# Nanobody mutations against a sensor histidine kinase

The target is a sensor histidine kinase from Paenibacillus macerans.

Target sequence: MLVCLSTTLQYTVKNKRELVAFGDDIAWLKSYLHIMEQRYCGVFEARYELDLIPPDCKVPKMFLQPIVENAIIHGFALRTSGGLLRITGHEAEGALVFTVEDNGQGMDEETLASALNPEAPGVGMANVLNRIKLLYGEAYGVKSRSARDQGTRVTVRLPKRT

Starting nanobody, numbered sequentially like the target: QVQLAESGGGLVQPGGSLRLSCSASGGLYYPYSEGWYRQAPGKQRELVASISLTLNPGTNYADSVKGRFTISRDNVEKRVYLEMNNLKPEDTAVYYCNADDDWYEYWGQGTQVTVSS

In silico complex, binder last:
Amino acid sequence: MLVCLSTTLQYTVKNKRELVAFGDDIAWLKSYLHIMEQRYCGVFEARYELDLIPPDCKVPKMFLQPIVENAIIHGFALRTSGGLLRITGHEAEGALVFTVEDNGQGMDEETLASALNPEAPGVGMANVLNRIKLLYGEAYGVKSRSARDQGTRVTVRLPKRT
Amino acid sequence: QVQLAESGGGLVQPGGSLRLSCSASGGLYYPYSEGWYRQAPGKQRELVASISLTLNPGTNYADSVKGRFTISRDNVEKRVYLEMNNLKPEDTAVYYCNADDDWYEYWGQGTQVTVSS
């Protein structure tokens, strides 16, 4: 747990301005999730619906990493099997929209609001939100929906750039 | 821009049935929830039924319609239906199709349902 949070924070700080091709970044994420599926002894399965995103589009390096780590560490903490982590991507309204969804334990309103608060650094989702706002401005960012026992859905909106 | 359109409203006698339909046009959209709301004269718009398109799928109904109304979705045609049975005068309202995604909320223009002798 602490290692994943530390790695996520270091990535955010060290790679604040680095943009990479989505194809390369998603290949890294899939490799990471394959390892985590094995480490967690099949508690969860990752699914991908990303064929609609051009692989040469530029995205912030490892921008989904803190979000998927949060789903695994917190969403599936009490689950022993049947966990699903779905990562989708599509174009909407001239932007790229990525969704990370889990069927884990979810968060109440207070916990979710804290996780998205940019004034509370050290939380993975807040760090992603701050980075996107710094790179692209207020029209882009991260939104999340969660409720206890209903899982968590995190959506990232980025400009489409090649 | 995505637009929602309702159909199937009308005038019906108490105890009768209607089937509302909602379709989307004008673009790609990926809602996490679709449903029906209604607004009777002098009342606030209220949820009638909803269907979750998340990893925790399911339906939700207002207490006043449980057992009489059924929401369903044709995933191929991307149409949402509300089957209304055993209709009562208090079901008289404008019925609105609704869909939510994380960035936008979509509403239809509404269809009138009137239950009267």
């Amino acid at each position: 747990m602490l290692v994943c949070l530390s790695t996520t924070l270091q990535y955010t700080v060290k790679n604040k301005r680095e943009l990479v091709a989505f194809g390369d970044d998603i290949a890294w994420l899939k490799s990471y999730l394959h390892i985590m599926e094995q480490r967690y002894c099949g508690v969860f399965e990752a699914r991908y619906e990303l064929d609609l995103i051009p692989p040469d589009c530029k995205v912030p390096k490892m921008f989904l990493q803190p979000i998927v780590e949060n789903a695994i560490i917190h969403g599936f903490a009490l689950r022993t099997s049947g966990g699903l982590l779905r990562i989708t991507g599509h174009e909407a309204e001239g932007a790229l929209v990525f969704t990370v969804e889990d069927n884990g334990q979810g968060m109440d309103e207070e916990t979710l609001a804290s996780a998205l608060n940019p004034e509370a650094p050290g939380v993975g989702m807040a760090n992603v939100l701050n980075r996107i706002k710094l790179l692209y401005g207020e029209a882009y960012g991260v939104k999340s929906r969660s409720a206890r026992d209903q899982g968590t859905r995190v959506t990232v909106r980025l400009p489409k750039r090649t | 821009q995505v637009q929602l359109a309702e159909s199937g409203g009308g005038l019906v006698q108490p105890g009768g049935s209607l089937r509302l339909s909602c379709s989307a046009s004008g673009g790609l959209y990926y809602p996490y929830s679709e449903g029906w709301y209604r607004q009777a004269p002098g009342k606030q718009r209220e949820l009638v039924a909803s269907i979750s398109l998340t990893l925790n799928p399911g339906t939700n109904y207002a207490d006043s319609v449980k057992g009489r109304f059924t929401i369903s979705r044709d995933n191929v045609e991307k149409r949402v239906y509300l089957e209304m049975n055993n209709l009562k005068p208090e079901d008289t309202a404008v019925y609105y199709c609704n869909a939510d995604d994380d960035w936008y909320e979509y509403w239809g223009q509404g269809t009138q349902v009137t239950v009267s002798s």

All structures and binding effects described here are computed, not measured.

## Y104->F

Problem: What does removing a hydroxyl from the nanobody's CDR3 with Y104->F do?

Solution: Predicted affinity holds steady, and the starting design remains the parent. Y104 rests against target E93, while phenylalanine touches both E93 and R157. The hydroxyl appears dispensable here.

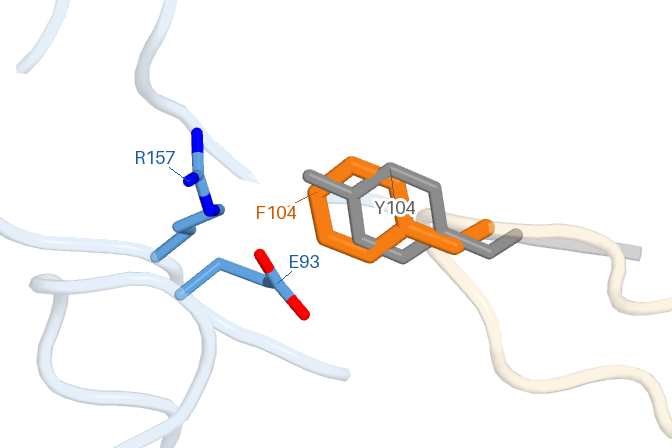
Y104->F near target E93 and R157, with the old side chain gray, the new one orange and target residues blue. Each close-up shows one of several predicted models, with close polar atoms joined by dashes; the description keeps to bonds found in a majority of the models.

## Y30->E

Problem: How does an acidic residue in CDR1, Y30->E, fare?

Solution: Predicted affinity increases, and this candidate becomes the parent. Y30 lay against target H90, whereas glutamate forms a salt bridge with target R86 and a backbone hydrogen bond to R153. Binder L28 takes up the H90 contact, and W103 gains a hydrogen bond to target T155. A negative charge plausibly suits this arginine-rich surface, though the accompanying adjustments may contribute.

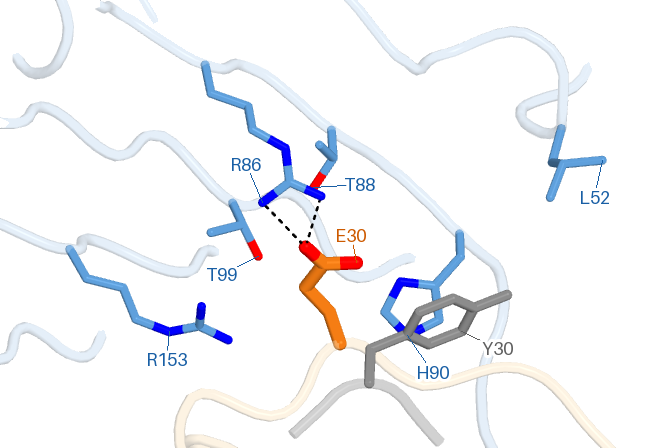
Y30->E with target R86, T88, H90 and R153.

## E30->Y, P57->G and D102->G

Problem: What follows from combining E30->Y in CDR1, P57->G in CDR2 and D102->G in CDR3?

Solution: The candidate ranks lower and is set aside. Tyrosine returns to target H90, giving up the R86 salt bridge. Binder D102 had paired with target R153 and leaned on T155, but glycine only grazes that area. G57 brushes target Q150, where proline had no stable contact. Lost charge pairing or a looser CDR2 could matter, but the effects cannot be separated.

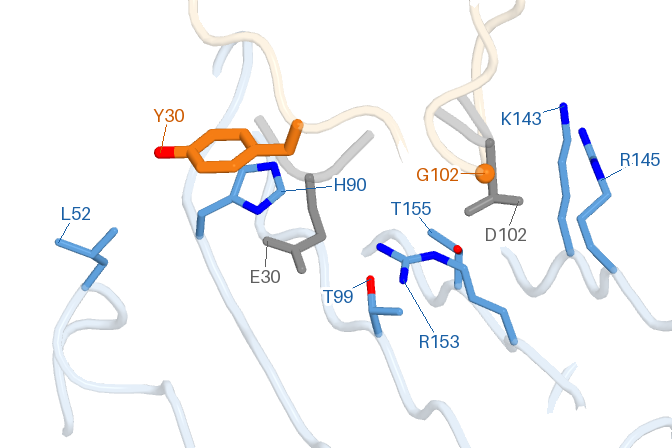
E30->Y and D102->G with target H90, R145, R153 and T155.

## Y29->D, T54->I and N56->R

Problem: How does the nanobody respond to Y29->D in CDR1 with T54->I and N56->R in CDR2?

Solution: Predicted affinity decreases sharply, so the parent stays. No reliable binding arrangement emerges. In the parent, Y29 and T54 only skim target H90 and E101, respectively, while N56 hydrogen-bonds to the backbone of target Q150. Arginine may be too long for that spot, but any of these mutations could be responsible.

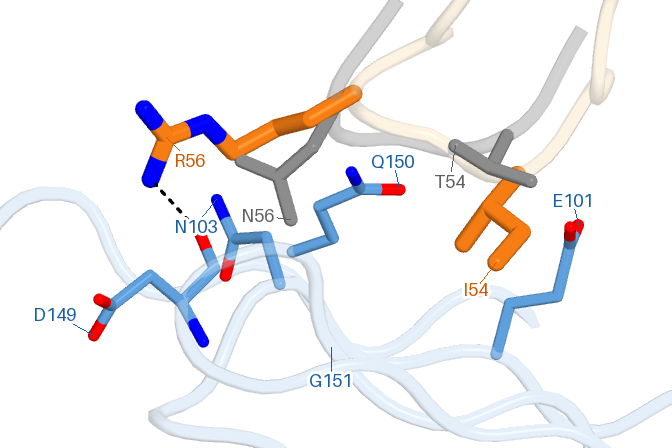
N56->R and T54->I near target E101, N103 and Q150.

## L55->I, D102->Y and Y104->F

Problem: What happens when L55->I in CDR2 accompanies D102->Y and Y104->F in CDR3?

Solution: This candidate ranks far lower and is dropped. The mutations alter a leucine nestled around target L84, remove the aspartate paired with R153, and delete a hydroxyl that bonds to R157 in this parent. The complex cannot be modelled with confidence, leaving the cause unresolved.

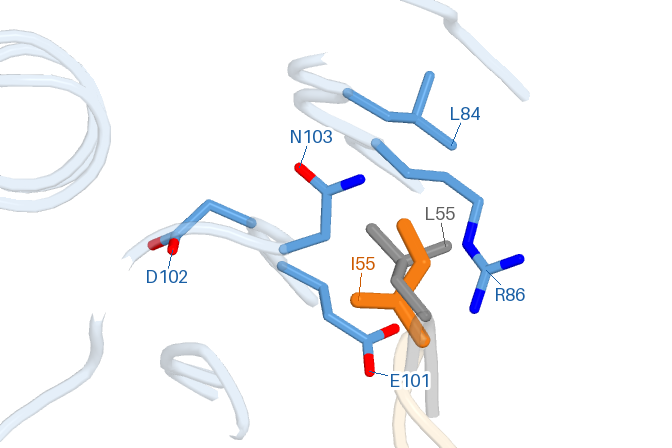
L55->I among target L84, R86, E101, D102 and N103.

## L55->I

Problem: What does the CDR2 mutation L55->I do alone?

Solution: Predicted affinity decreases, and the parent keeps its leucine. Isoleucine still contacts target L84, R86, E101 and D102 and retains the backbone hydrogen bond to E101, but misses N103. Binder E30 and W103 also lose their hydrogen bonds to target R153 and T155. Branching closer to the backbone may shift how this particular parent sits.

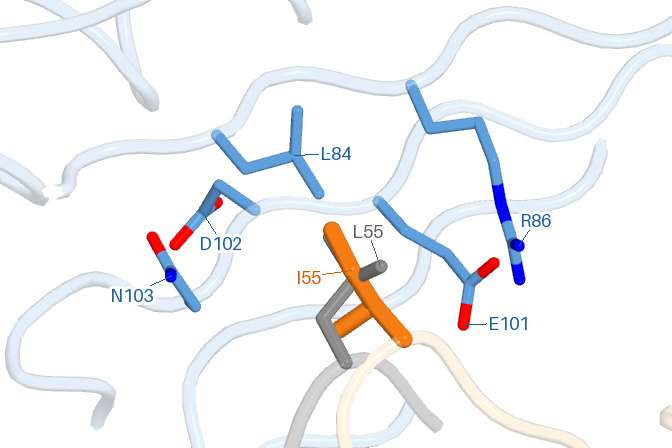
L55->I beside target L84, R86, E101, D102 and N103.

## S52->Y

Problem: How does a larger side chain in CDR2, S52->Y, affect the ranking?

Solution: The rank is essentially unchanged, as is the parent. Neither serine nor tyrosine makes lasting contact with the target here. Binder D100 and D102 gain salt bridges to target R145, but Y32 loses its hydrogen bond there, and E30 approaches the like-charged target E49. These shifts may cancel out.

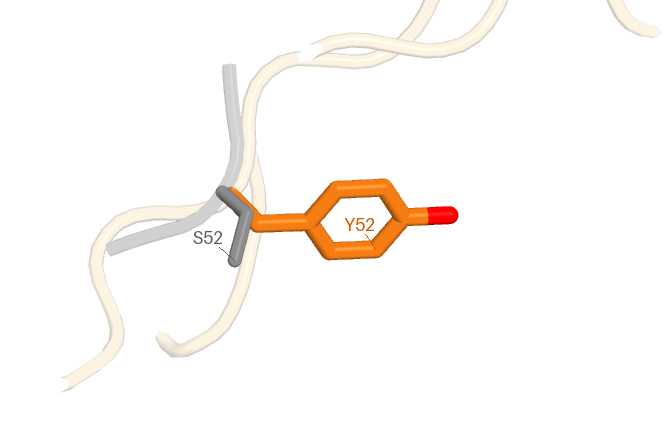
S52->Y, with no target residue near enough to draw.

## Y29->K

Problem: What comes of placing a positive charge in CDR1 with Y29->K?

Solution: Predicted affinity stays about level, and the mutation is not kept. Lysine lies against target H90, which tyrosine only brushed, but binder L28 loses its own contact there. Exchanging one H90 partner for another seems to add little.

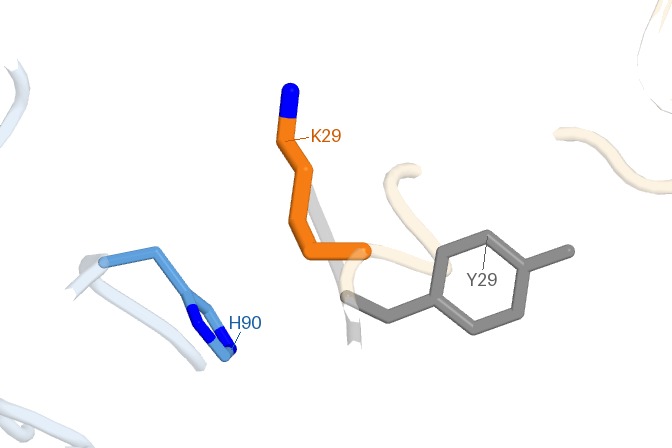
Y29->K next to target H90.

## Y104->V

Problem: How does a small branched residue in CDR3, Y104->V, compare with the parent?

Solution: It ranks lower and is not adopted. Y104 rests on target E93 and hydrogen-bonds to R157, while valine holds on to neither. This parent probably draws some support from the ring's reach.

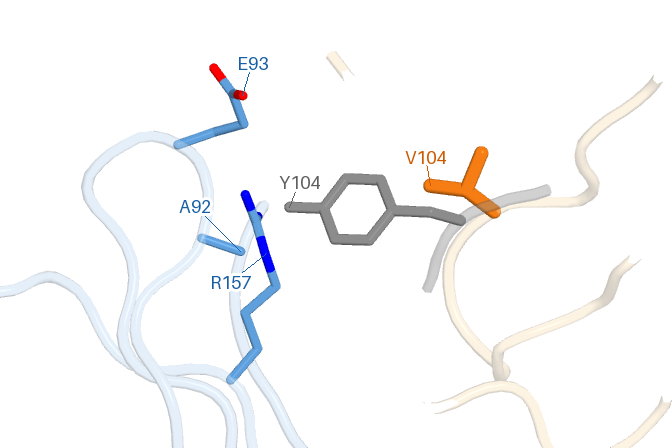
Y104->V near target A92, E93 and R157.

## L28->I, D102->F and Y104->A

Problem: What is the effect of L28->I in CDR1 together with D102->F and Y104->A in CDR3?

Solution: Predicted affinity decreases, leaving the parent in place. I28 preserves the contact with target H90. F102 spreads across target K143, S144, R145, R153 and T155 and bonds through its backbone to K143, but cannot form aspartate's salt bridge. A104 loses target E93 and R157. The wider contact at binder position 102 apparently does not offset the combined losses.

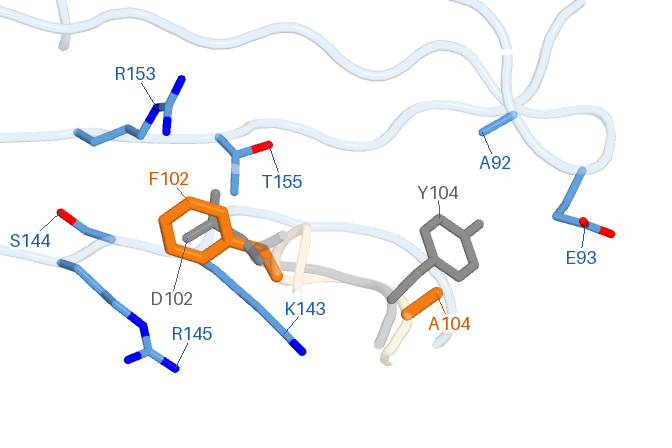
D102->F and Y104->A with target E93, K143, R145, R153 and T155.

## Y32->R, L55->K and D102->Y

Problem: How do Y32->R in CDR1, L55->K in CDR2 and D102->Y in CDR3 fare together?

Solution: The candidate ranks much lower and is discarded. It has no dependable modelled placement. In the parent, Y32 lies against target R145 and R153, L55 sits beside R86, and D102 pairs with R153. Adding positive charges and removing a negative one near these arginines could cause repulsion, though no single mutation can be blamed.

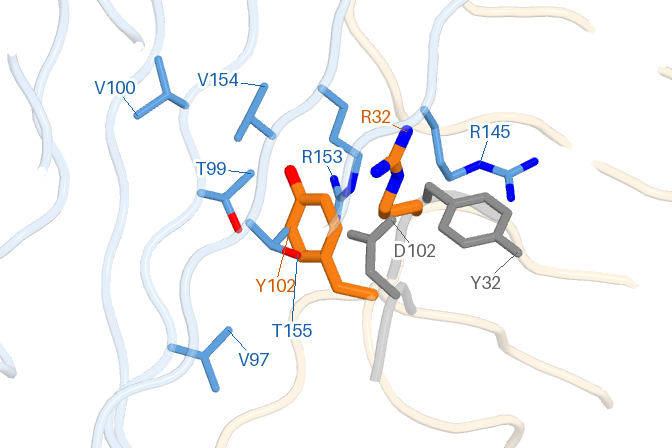
D102->Y and Y32->R, laid onto the parent's pose, near target R145, R153 and T155.

## Y32->L

Problem: What happens when Y32->L replaces an aromatic side chain in CDR1 with an aliphatic one?

Solution: Predicted affinity decreases steeply, and the parent retains Y32. Tyrosine contacts target R145 and R153 and hydrogen-bonds to R145; with leucine, no trustworthy complex is found. An aromatic face can interact favorably with arginine's flat, charged end, and leucine offers neither that face nor a hydroxyl. This lone mutation suggests that Y32 is an anchor.

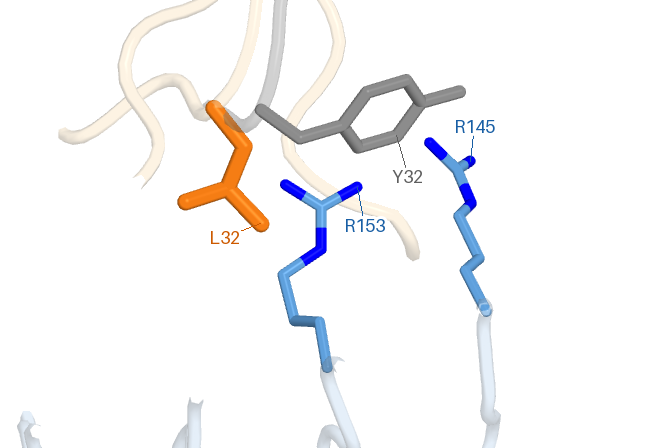
Y32->L beside target R145 and R153.

## L28->I, T54->A and Y104->M

Problem: Where does a candidate with L28->I in CDR1, T54->A in CDR2 and Y104->M in CDR3 rank?

Solution: It ranks lower, so none of the mutations is kept. I28 still meets target H90, and A54, like threonine, makes only glancing contact near E101. Methionine fails to replace tyrosine's contacts with target E93 and R157. That loss resembles Y104->V and may contribute, as may the hydrogen bonds lost by binder E30 and Y32.

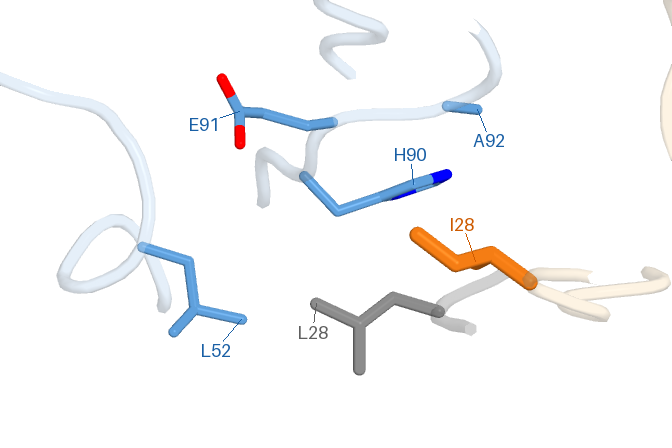
L28->I near target L52, H90, E91 and A92.

## E30->N, W103->F and Y104->V

Problem: What results from E30->N in CDR1 with W103->F and Y104->V in CDR3?

Solution: Predicted affinity is about the same, and the parent stands. N30 trades the target R86 salt bridge for hydrogen bonds to T88 and T99, keeping its backbone bond to R153. F103 covers tryptophan's patch, target G141, V142, K143 and R157, and touches T155 without hydrogen-bonding to it. V104 again lacks stable contacts. Because Y104->V alone ranks lower, the other mutations seem to compensate, perhaps through new salt bridges from binder D100 and D102 to target R145.

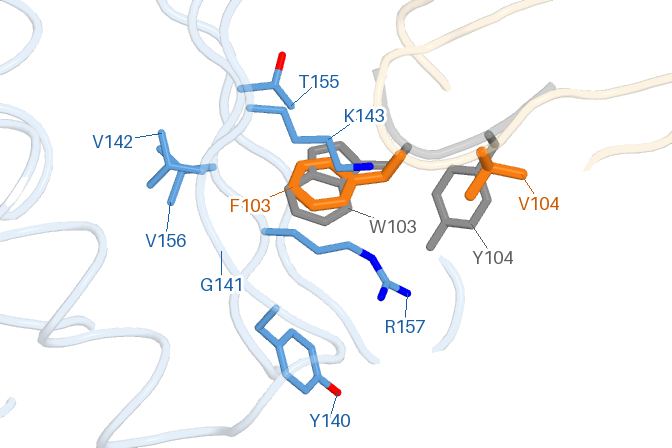
W103->F and Y104->V with target G141, V142, K143, T155 and R157.

## N56->R, D102->S and W103->N

Problem: How does N56->R in CDR2 combine with D102->S and W103->N in CDR3?

Solution: A large decrease in predicted affinity rules this candidate out. No convincing bound structure is obtained. The mutations replace the asparagine bonded to target Q150, the aspartate paired with R153, and the broad ring covering G141 to K143. Both candidates containing N56->R rank far lower, but neither isolates it.

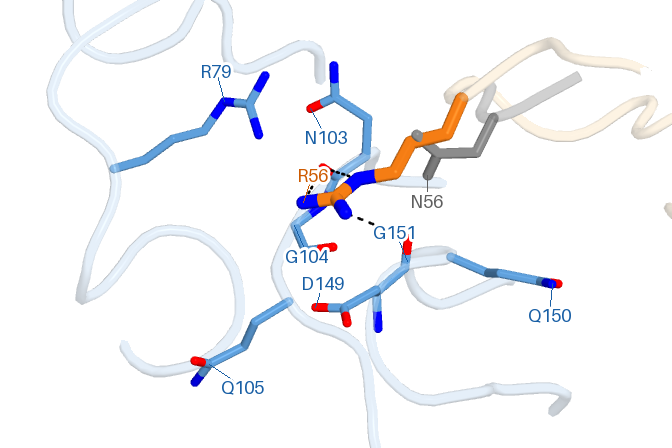
N56->R near target N103, D149, Q150 and G151.

## E30->Y, L55->I and D102->G

Problem: What do E30->Y in CDR1, L55->I in CDR2 and D102->G in CDR3 do together?

Solution: The candidate ranks higher and becomes the parent. Y30 now hydrogen-bonds to target R86 in place of glutamate's salt bridge, and lies against T88 and R153. I55 keeps all of leucine's contacts, including target N103. G102 gives up the R153 salt bridge, while the backbones of binder P31 and L53 gain hydrogen bonds to that arginine.

Removing the aspartate may free R153 for these backbone partners. Yet L55->I ranks lower alone, as do the other two mutations with P57->G, so the benefit seems to depend on the combination.

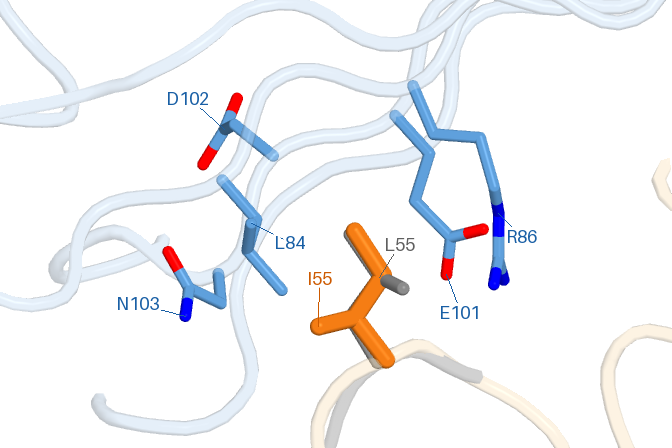
L55->I with target L84, R86, E101, D102 and N103.

## L28->I, S52->Y and Y104->N

Problem: How does the parent respond to L28->I in CDR1, S52->Y in CDR2 and Y104->N in CDR3?

Solution: Predicted affinity increases, and all three mutations are carried forward. Y52 settles against target A147 and Q150, whereas serine only grazed Q150. Binder position 28 has no stable contact before or after, and Y104 merely brushed target R157, so asparagine sacrifices little. New hydrogen bonds join binder T54 to target Q150, Y32 to the S146 backbone, and the G102 backbone to T155. Y52 may now have a surface within reach that it lacked earlier, but its contribution is not isolated.

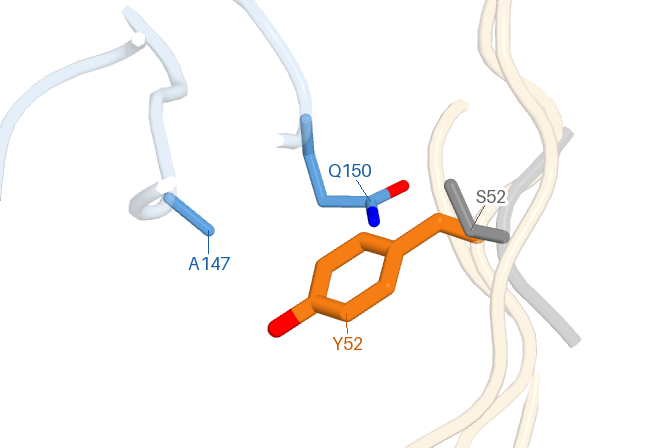
S52->Y with target A147 and Q150.

## The resulting design

This last candidate is the overall best, ranking far higher than the start with a confidently predicted interface. It differs from the start by L28->I, S52->Y, L55->I, D102->G and Y104->N, with position 30 back to tyrosine.

Final sequence: QVQLAESGGGLVQPGGSLRLSCSASGGIYYPYSEGWYRQAPGKQRELVASIYLTINPGTNYADSVKGRFTISRDNVEKRVYLEMNNLKPEDTAVYYCNADDGWNEYWGQGTQVTVSS

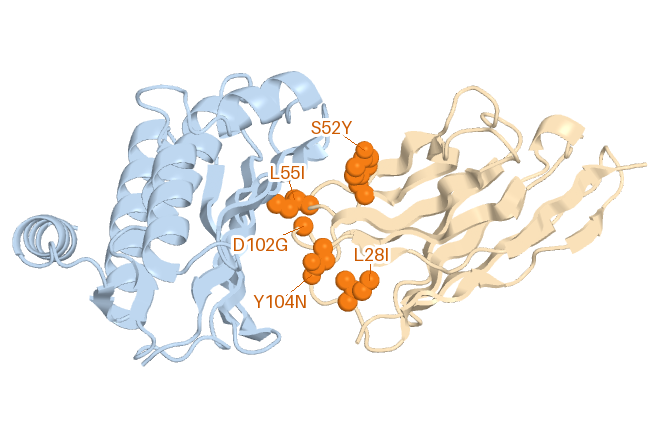
The final complex, with the target pale blue, the binder pale orange and side chains that differ from the start as orange spheres.

## What this target wants from a binder

The predictions favor aromatic rings and hydrogen-bond partners across the target's arginine-rich strands. Binder Y32, against target R145 and R153, has the clearest support. Target R153 also bonds to the backbones of binder Y30, P31 and L53, while binder D100 supplies a negative charge for R145.

Around this center, the modelled interface favors a branched hydrophobic residue at binder position 55, beside target L84, and a large aromatic at 103, over target Y140 to K143, T155 and R157. Binder Y52 and T54 provide a ring and a hydrogen bond at target Q150. Position 30 accommodates side chains that bond to target R86 or T88. Isoleucine at 55 and glycine at 102 are favored only in combination with Y30, and the ring at 104 seems to matter while it reaches target E93 and R157.

The predictions argue against replacing Y32 with leucine and, less certainly because those mutations came in groups, against positive charges at binder positions 32, 55 and 56 or a small polar residue at 103. They also favor retesting mutations as the parent changes, since a side chain's value here depends on the rest of the interface.